# Antibody variants against Rickettsia typhi thioredoxin

This site on thioredoxin from Rickettsia typhi poses a mixed chemical problem. Tryptophan, proline, methionine and leucine lie among polar side chains and loop backbone, so a binder has to cover greasy surface without stranding groups that need hydrogen bonds.

Target sequence: MVNNVTDISFKNEVLESDLPVIVDFWAEWCGPCKMLIPIIDEISKELQDKVKVLKMNIDENPKTPSEYGVRSIPTIMLFKNGEQKDTKIGLQQKKSLLDWINKSI

Starting antibody Fv: VH: QVQLQQSGPRLVRPSQTLSLTCAISGDLDPGKKYASSWIRQSPSRGLEWLGRTYPFVSGMNDYAVSVKSRITVNPDTSRNQFTLQLNSVTPEDTALYYCARSGASGFLFDIWGQGTLVTVSS VL: QSALTQPASVSGSPGQSITISCTGTSSDIEEIDLVSWYQQHPDKAPKVLLYENTKRPSGVSSRFSGSKSGNTASLTISGLQAEDQADYHCSSFAPGNQFVFGGGTKLTVL

Modelled complex:
């Protein structure tokens, strides 16, 4: 189960994390976002000791998406050592996401 | 019923910007969320989706990879309109341009404008 | 090159059934999904017949039905009528928040 992150918790849960963090920006109205959720859940389980995986609802948390320039969803951002390192836009297959994450951590 | 009416120039010179407007009229459901898209059609390439905007979410757009460096789709909710701007056009941008509406999920284009044939030539 | 392949033309006689296929053919399309079908008469905008692979909007005849198996979707028109003579387009959702259309199929009713 991938946990939620909020505008309030983002600094502590993402920027101050000891592990690399994947943040999935989504919304309830976004069909492709909901198709991505089970894929992200599988990745979170397979990489649980190597990466922290979180999701952020952009309707409930408008500040962080704006600060990081999220203009399309789903958007998946990789954070490492408190910094945004890479970004993937749109629905992705599990293999593509795993390859991308493993290359970057 | 909801209708889409298109307007804009029908002849554009190469290197200029193609600009079209789509006006939305009829009984709009204020509680229902809709995405607004542009789609074009040419004899050589058929139907091509160009991009969409989500008027209910500021700054949220999706653009086709083939045009993403040149395209902007903007909502104007105060006028119930949305626009297409396609920069640096070439004769290969000659096409019949449609605006279309869909639900926020964006998987269905259920209402289409009448189409505007735009010719790009010297 | 279209990421979705449709036959260029199909034909049938009144009263018969015909099927139009739509197949993902590009490595850029992982697997087609959320397929829609549009009917387009000459000089008219496309009109949706089916969406989400098999769903039919209100007001669309039940003579139009859809199916999807793996990377191929099909539109079936039963009880073919003269007014069914038109172009038919499929579409699919694609990675990176893209939409792609097939090349279109011209249906001739003989």
């Amino acid at each position: 189960m991938v946990n939620n992150v909020t505008d309030i918790s983002f600094k502590n849960e993402v920027l101050e994390s000891d592990l690399p963090v994947i943040v999935d920006f989504w919304a309830e109205w976004c069909g492709p976002c909901k198709m991505l959720i089970p894929i992200i859940d599988e990745i979170s389980k397979e990489l649980q000791d190597k990466v922290k995986v979180l999701k952020m609802n952009i309707d409930e948390n408008p500040k962080t998406p704006s600060e990081y320039g999220v203009r399309s969803i789903p958007t998946i951002m990789l954070f490492k050592n408190g910094e945004q390192k890479d970004t993937k836009i749109g629905l992705q297959q599990k293999k593509s996401l795993l390859d991308w994450i493993n290359k970057s951590i | 019923q909801v209708q889409l009416q298109q307007s804009g120039p029908r002849l554009v010179r190469p290197s200029q910007t193609l600009s079209l407007t789509c006006a939305i009229s009829g009984d709009l459901d204020p509680g229902k969320k809709y995405a607004s898209s542009w789609i074009r059609q040419s004899p050589s390439r058929g139907l091509e989706w160009l991009g969409r905007t989500y008027p209910f979410v500021s700054g949220m757009n999706d653009y086709a990879v083939s045009v993403k460096s040149r395209i902007t789709v903007n909502p104007d909710t105060s006028r119930n309109q949305f626009t297409l701007q396609l920069n640096s056009v070439t004769p290969e941008d000659t096409a019949l341009y449609y605006c279309a509406r869909s639900g926020a999920s964006g998987f269905l284009f259920d209402i289409w404008g009448q189409g505007t044939l735009v010719t790009v030539s010297s | 090159q279209s990421a979705l392949t449709q036959p260029a033309s199909v034909s049938g006689s009144p009263g018969q059934s015909i099927t139009i296929s739509c197949t993902g053919t590009s490595s850029d399309i992982e697997e087609i999904d959320l397929v829609s079908w549009y009917q387009q008469h000459p000089d008219k905008a496309p009109k949706v017949l089916l969406y989400e692979n098999t769903k039919r909007p209100s007001g669309v005849s039940s003579r139009f039905s859809g199916s999807k198996s793996g990377n191929t979707a099909s539109l079936t028109i039963s009880g073919l009528q003269a007014e069914d003579q038109a172009d038919y387009h499929c579409s699919s959702f694609a990675p990176g928040n893209q939409f792609v259309f097939g090349g279109g199929t011209k249906l001739t009713v003989l």

All structures and binding effects here are a prediction model's presumably reasonable guesses, not measurements. Numbering runs sequentially along each chain, following no antibody scheme. Binder residues are labelled heavy or light, and each mutant is built on the incumbent, the best design so far.

## Light F93K/G96A

In CDR-L3, light F93 rests against target P32 and L91, while light G96 grazes target I89, G90 and L91. The mutant is predicted to be a far worse binder than the incumbent. It has no reliable modelled pose. A charge in a nonpolar contact could be responsible, as could a methyl where there is little room.

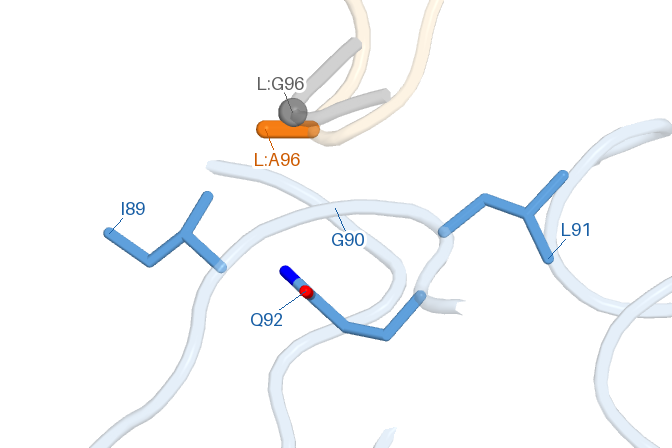
Light G96A is overlaid on the earlier pose beside target I89, G90, L91 and Q92, with the old residue gray, the new orange and the target blue. Throughout, dashed lines are the polar contacts of just the one model drawn; the text counts only contacts that most of the models share.

## Light P95S

Light P95, in CDR-L3, only brushes target L91. The change to serine greatly tightens the predicted grip, and this mutant becomes the incumbent. Serine makes glancing contact with target L91, Q92 and Q93. That hardly explains so large a gain; removing the proline ring may let the loop settle better.

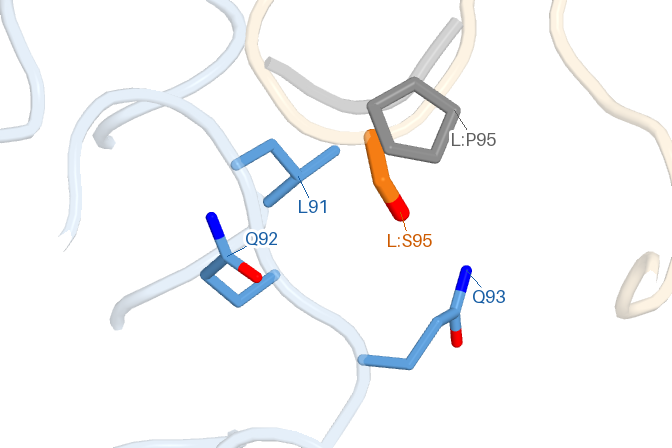
Light P95S is shown beside target L91, Q92 and Q93.

## Heavy Y54S/F107P

Heavy Y54 in CDR-H2 lies against target W29, and heavy F107 in CDR-H3 covers target G31, P32 and M35. Relative to the incumbent, the pair sharply lowers predicted affinity. Serine still meets W29, but proline has no stable contact. The pose shifts, and heavy A35 and R52 replace heavy K33, F56 and V57 against the tryptophan. Losing either aromatic ring could unseat the binder.

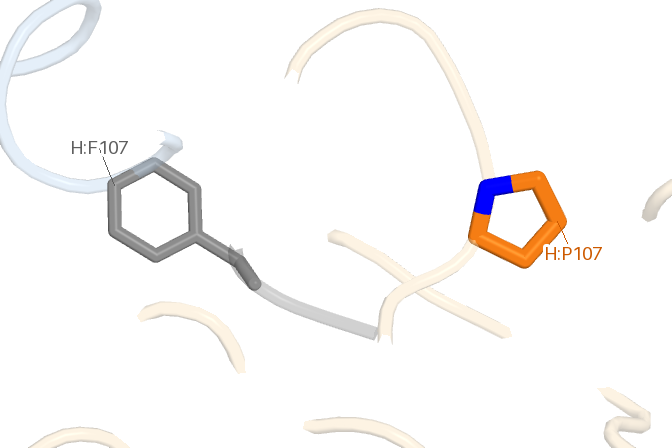
Heavy F107P is shown with the old binder overlaid on the new pose and no target residue near enough to draw.

## Heavy G59A/F107R

Heavy G59 in CDR-H2 skims target R71, while heavy F107 covers target G31, P32 and M35. The prediction reads: probably a much worse binder. Alanine still skims R71, but the new arginine only grazes P32, and light G96 loses its backbone hydrogen bond to target L91. A charged group likely suits this nonpolar patch poorly, though the alanine may contribute.

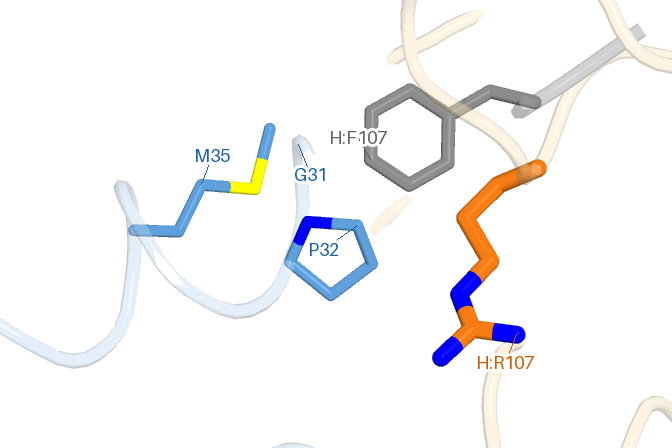
Heavy F107R is shown with target G31, P32 and M35.

## Heavy A104I/light E30D

Heavy A104 in CDR-H3 lightly contacts target W29, and light E30 in CDR-L1 leans on target Q93. With these changes, predicted affinity falls. Isoleucine presses against W29 and aspartate hydrogen-bonds to Q93, but heavy K33 loses W29. The added bulk may displace an existing contact, although neither change is isolated.

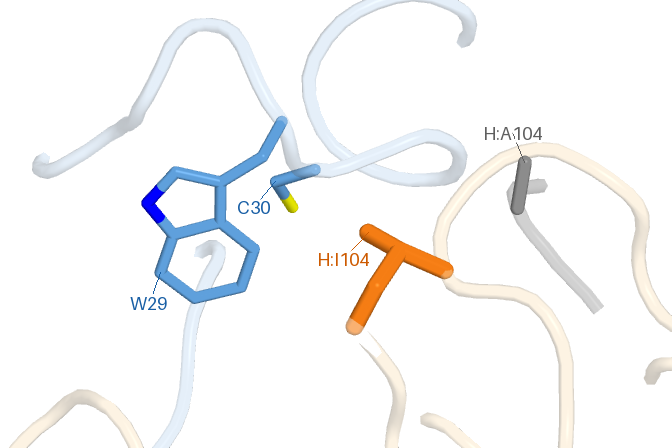
Heavy A104I is shown beside target W29 and C30.

## Heavy V57E/light E30R

Heavy V57 in CDR-H2 sits against target W29, and light E30 against target Q93. This mutant is modelled as a far worse binder than the incumbent. Neither new residue holds a contact. Heavy F56 leaves W29 as heavy S58 arrives, and heavy M60 reaches target I58 and V70. Either a carboxylate near the indole or the light-chain charge reversal could be at fault.

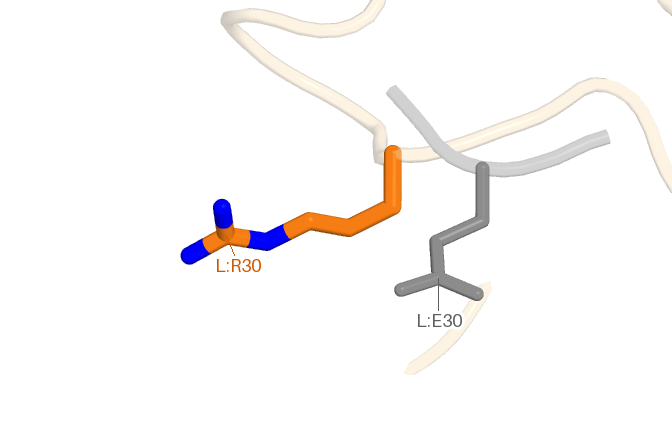
Light E30R is shown with the old binder overlaid on the new pose and no target residue within drawing range.

## Heavy Y54F/light N53V

Heavy Y54 contacts target W29, whereas light N53 in CDR-L2 has no lasting target contact. The predicted grip tightens, and both changes carry forward. Phenylalanine stays on W29, valine remains off the target, and light E31 takes over target Q93 from light E30. Shedding the hydroxyl may make the ring easier to bury, but an indirect effect of valine is also possible.

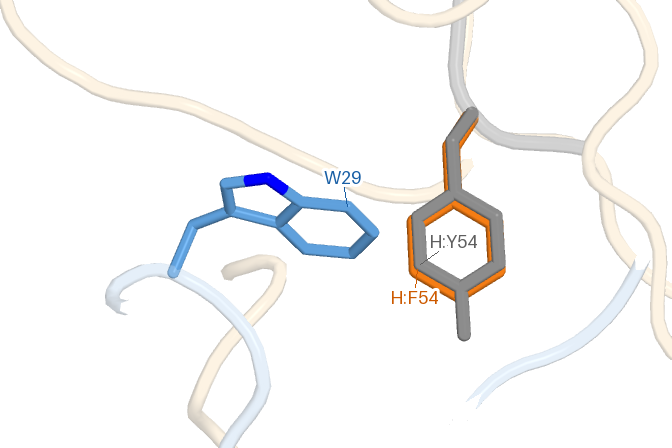
Heavy Y54F is shown beside target W29.

## Heavy G103L/L108Y

Neither heavy G103 nor heavy L108, both in CDR-H3, consistently touches the target. Against the incumbent, the pair raises predicted affinity and is kept. The new residues make no steady contact either, but heavy A104 gains a backbone hydrogen bond with target G31, while light E31 loses its packing against target Q93. One or both changes plausibly shape the loop for backbone pairing.

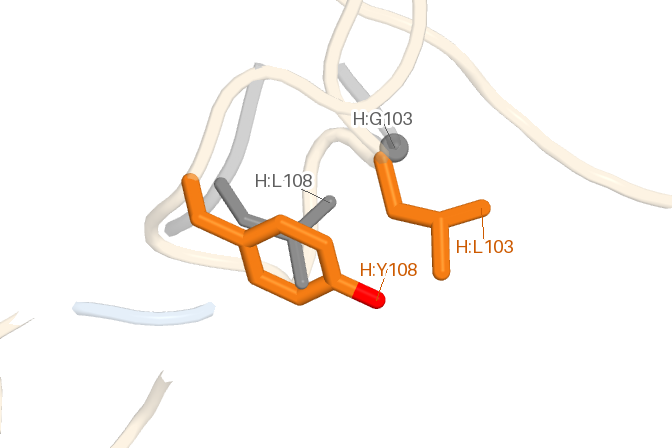
Heavy G103L/L108Y is shown with no target residue close enough to draw.

## Heavy F54L/M60L

Heavy F54 meets target W29, and heavy M60, also in CDR-H2, lies along target R71 and S72. The computed verdict is a much worse binder. The pose shifts and both leucines contact R71, while heavy A104 gains W29 and heavy V57 loses it. Branched leucine may substitute poorly for the flat ring, the flexible methionine, or both.

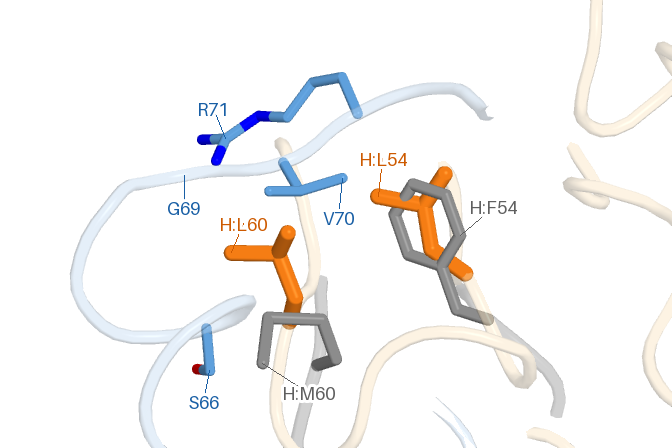
Heavy F54L/M60L is shown near target S66, G69, V70 and R71, with the old binder overlaid on the new pose.

## Heavy S102G

Heavy S102 in CDR-H3 makes no sustained target contact. With glycine there, predicted affinity holds about steady, and the incumbent stays. Glycine also remains clear of the target, suggesting that the hydroxyl contributes little.

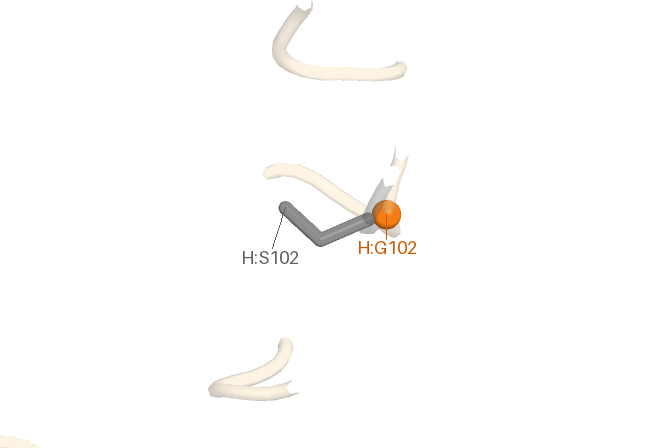
Heavy S102G is shown with no target residue near enough to include.

## Heavy F56Y/light N97P

Heavy F56 in CDR-H2 touches target W29. Light N97 in CDR-L3 hydrogen-bonds to the backbone of target I73 and L91 and rests on target G90. The mutant is expected to bind far worse than the incumbent. No dependable pose emerges. Proline cannot reproduce the asparagine's hydrogen bonding and restricts the loop, making it the likelier cause on chemical grounds.

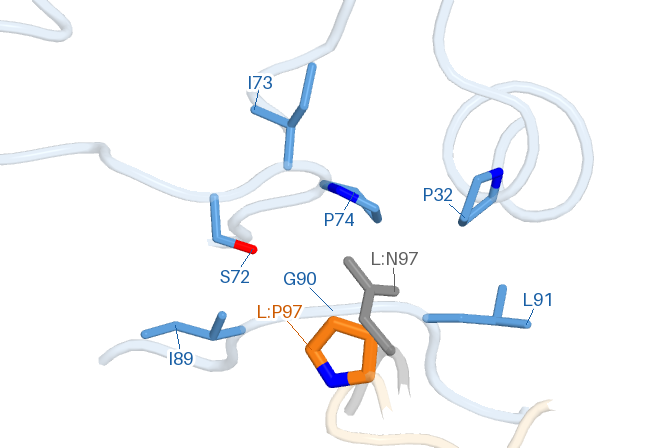
Light N97P is overlaid on the earlier pose among target residues including S72, I73, G90 and L91.

## Heavy S105F/light E31S

Heavy S105 in CDR-H3 shares a backbone hydrogen bond with target W29, and light E31 in CDR-L1 just reaches target Q93. These changes greatly loosen the predicted grip. The binder cannot be placed with confidence. A bulky ring might obstruct the close backbone approach, though the light-chain change cannot be excluded.

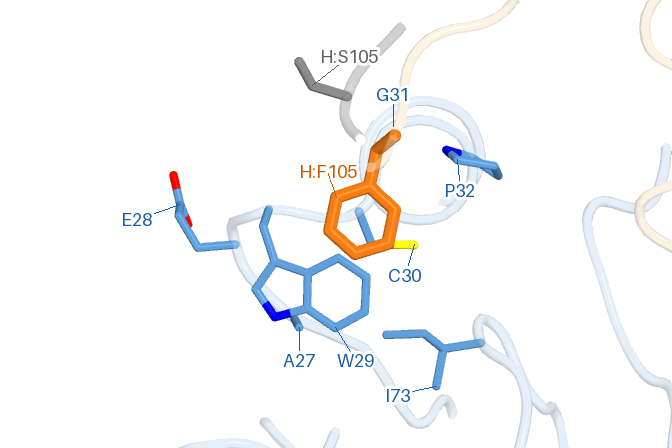
Heavy S105F is overlaid on the earlier pose near target residues including E28, W29, C30 and G31.

## Heavy F56Y/light L34P

Heavy F56 contacts target W29, and light L34 in CDR-L1 contacts target M35. Predicted affinity stays near baseline, so the incumbent remains. Tyrosine loses steady contact, while proline keeps M35. Light I32 leaves M35, but light E30 regains target Q93 and light N97 hydrogen-bonds to target S72, perhaps compensating. Tolerance of heavy F56Y here adds to the suspicion on light N97P.

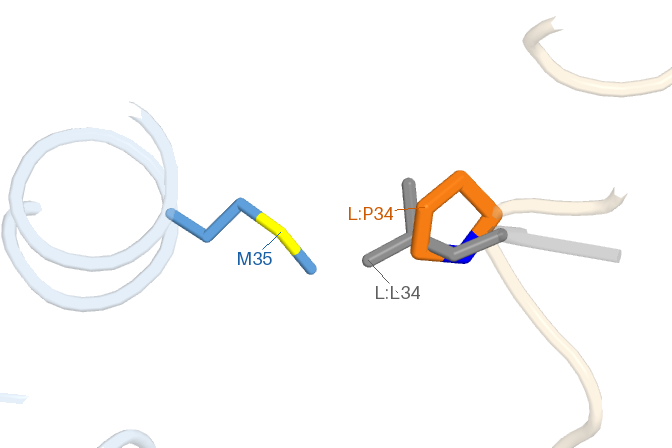
Light L34P is shown beside target M35.

## Heavy S105D

Heavy S105 pairs with target W29 backbone to backbone. The prediction reads: probably a neutral change, and it is not kept. Aspartate preserves that bond and adds a salt bridge to target K34, while light N97 gains target P32. The cost of desolvating the charges may cancel their attraction.

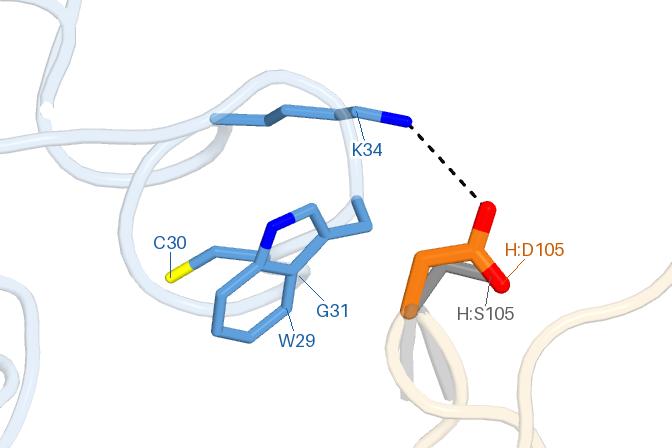
Heavy S105D is shown with target W29, C30, G31 and K34.

## Heavy F54W

Heavy F54 lies against target W29. With tryptophan in its place, predicted affinity falls steeply. The larger ring still contacts W29, but heavy S105 loses its backbone bond to that residue. Extra bulk probably disturbs the neighbouring loop's fit.

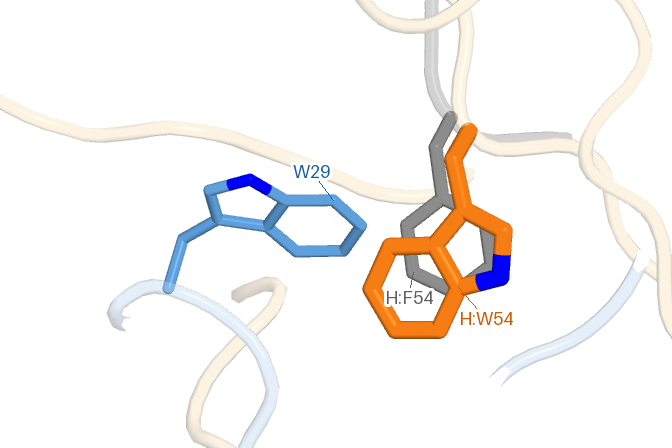
Heavy F54W is shown beside target W29.

## Heavy F54I

Isoleucine replaces the heavy F54 ring that touches target W29. The mutant is predicted to be a far worse binder than the incumbent. Isoleucine reaches W29, but heavy V57 no longer does. Hydrophobicity alone seems insufficient, and a flat ring of suitable size likely matters.

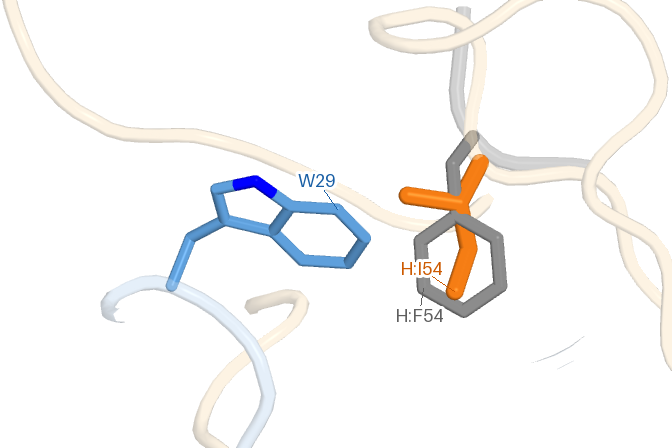
Heavy F54I is shown next to target W29.

## Light S95L

Light S95 skims target L91, Q92 and Q93. The change leaves the modelled grip about as it was, and the incumbent stays. Leucine packs more fully against these residues, but heavy A104 loses its bond to target G31 and light I32 leaves target M35. These effects may cancel, and the result fits the idea that removing proline matters more than supplying serine.

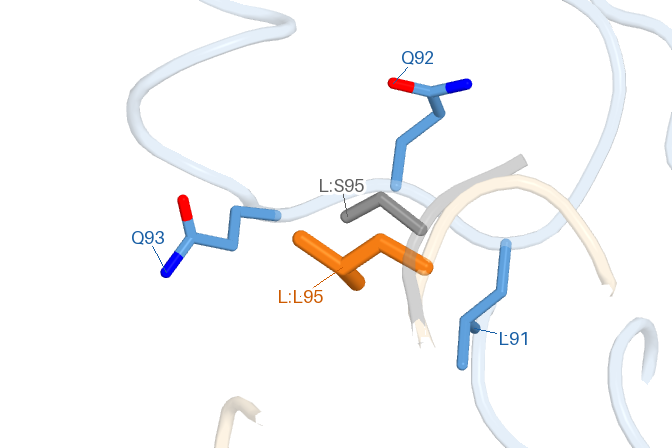
Light S95L is shown beside target L91, Q92 and Q93.

## The best design and what the target wants

The best design carries heavy Y54F/G103L/L108Y and light N53V/P95S. It is predicted to bind far better than the start, with a confidently modelled interface.

Its sequence: VH: QVQLQQSGPRLVRPSQTLSLTCAISGDLDPGKKYASSWIRQSPSRGLEWLGRTFPFVSGMNDYAVSVKSRITVNPDTSRNQFTLQLNSVTPEDTALYYCARSLASGFYFDIWGQGTLVTVSS VL: QSALTQPASVSGSPGQSITISCTGTSSDIEEIDLVSWYQQHPDKAPKVLLYEVTKRPSGVSSRFSGSKSGNTASLTISGLQAEDQADYHCSSFASGNQFVFGGGTKLTVL

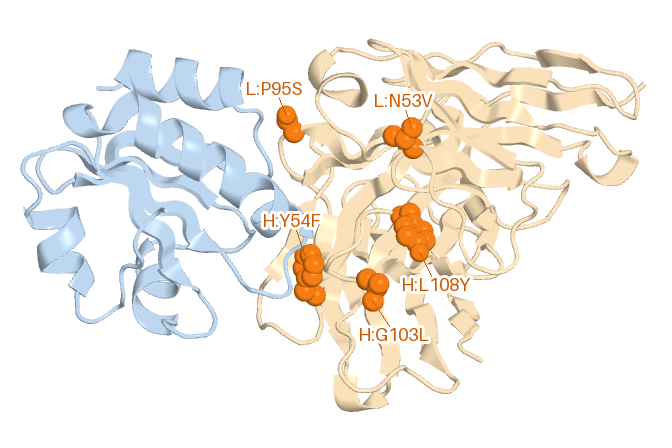
The whole final complex is shown with the target pale blue, the binder pale orange and side chains differing from the start as orange spheres.

The predictions favor nonpolar packing around target W29, supplied by heavy K33, F54, F56 and V57. Heavy 54 has the clearest preference: phenylalanine fares far better than isoleucine or tryptophan. Paired changes also suggest keeping heavy F107 over target G31, P32 and M35, light F93 against target P32 and L91, and heavy M60 along target R71 and S72.

They also favor hydrogen bonds to the target's backbone. Heavy N61, A104 and S105 pair with target R71, G31 and W29 respectively, light G96 with target L91, and light N97 with target I73 and L91. Small polar residues suit heavy 105, serine or leucine suits light 95, and leucine and tyrosine together at heavy 103 and 108 appear to help indirectly.

The predictions argue against proline at light 95 and, less certainly, against proline at light 97 or heavy 107, bulk at heavy 105, and charge at heavy 57, heavy 107 or light 93. Added contacts bring no automatic predicted gain, particularly when existing packing or backbone bonds are lost in exchange.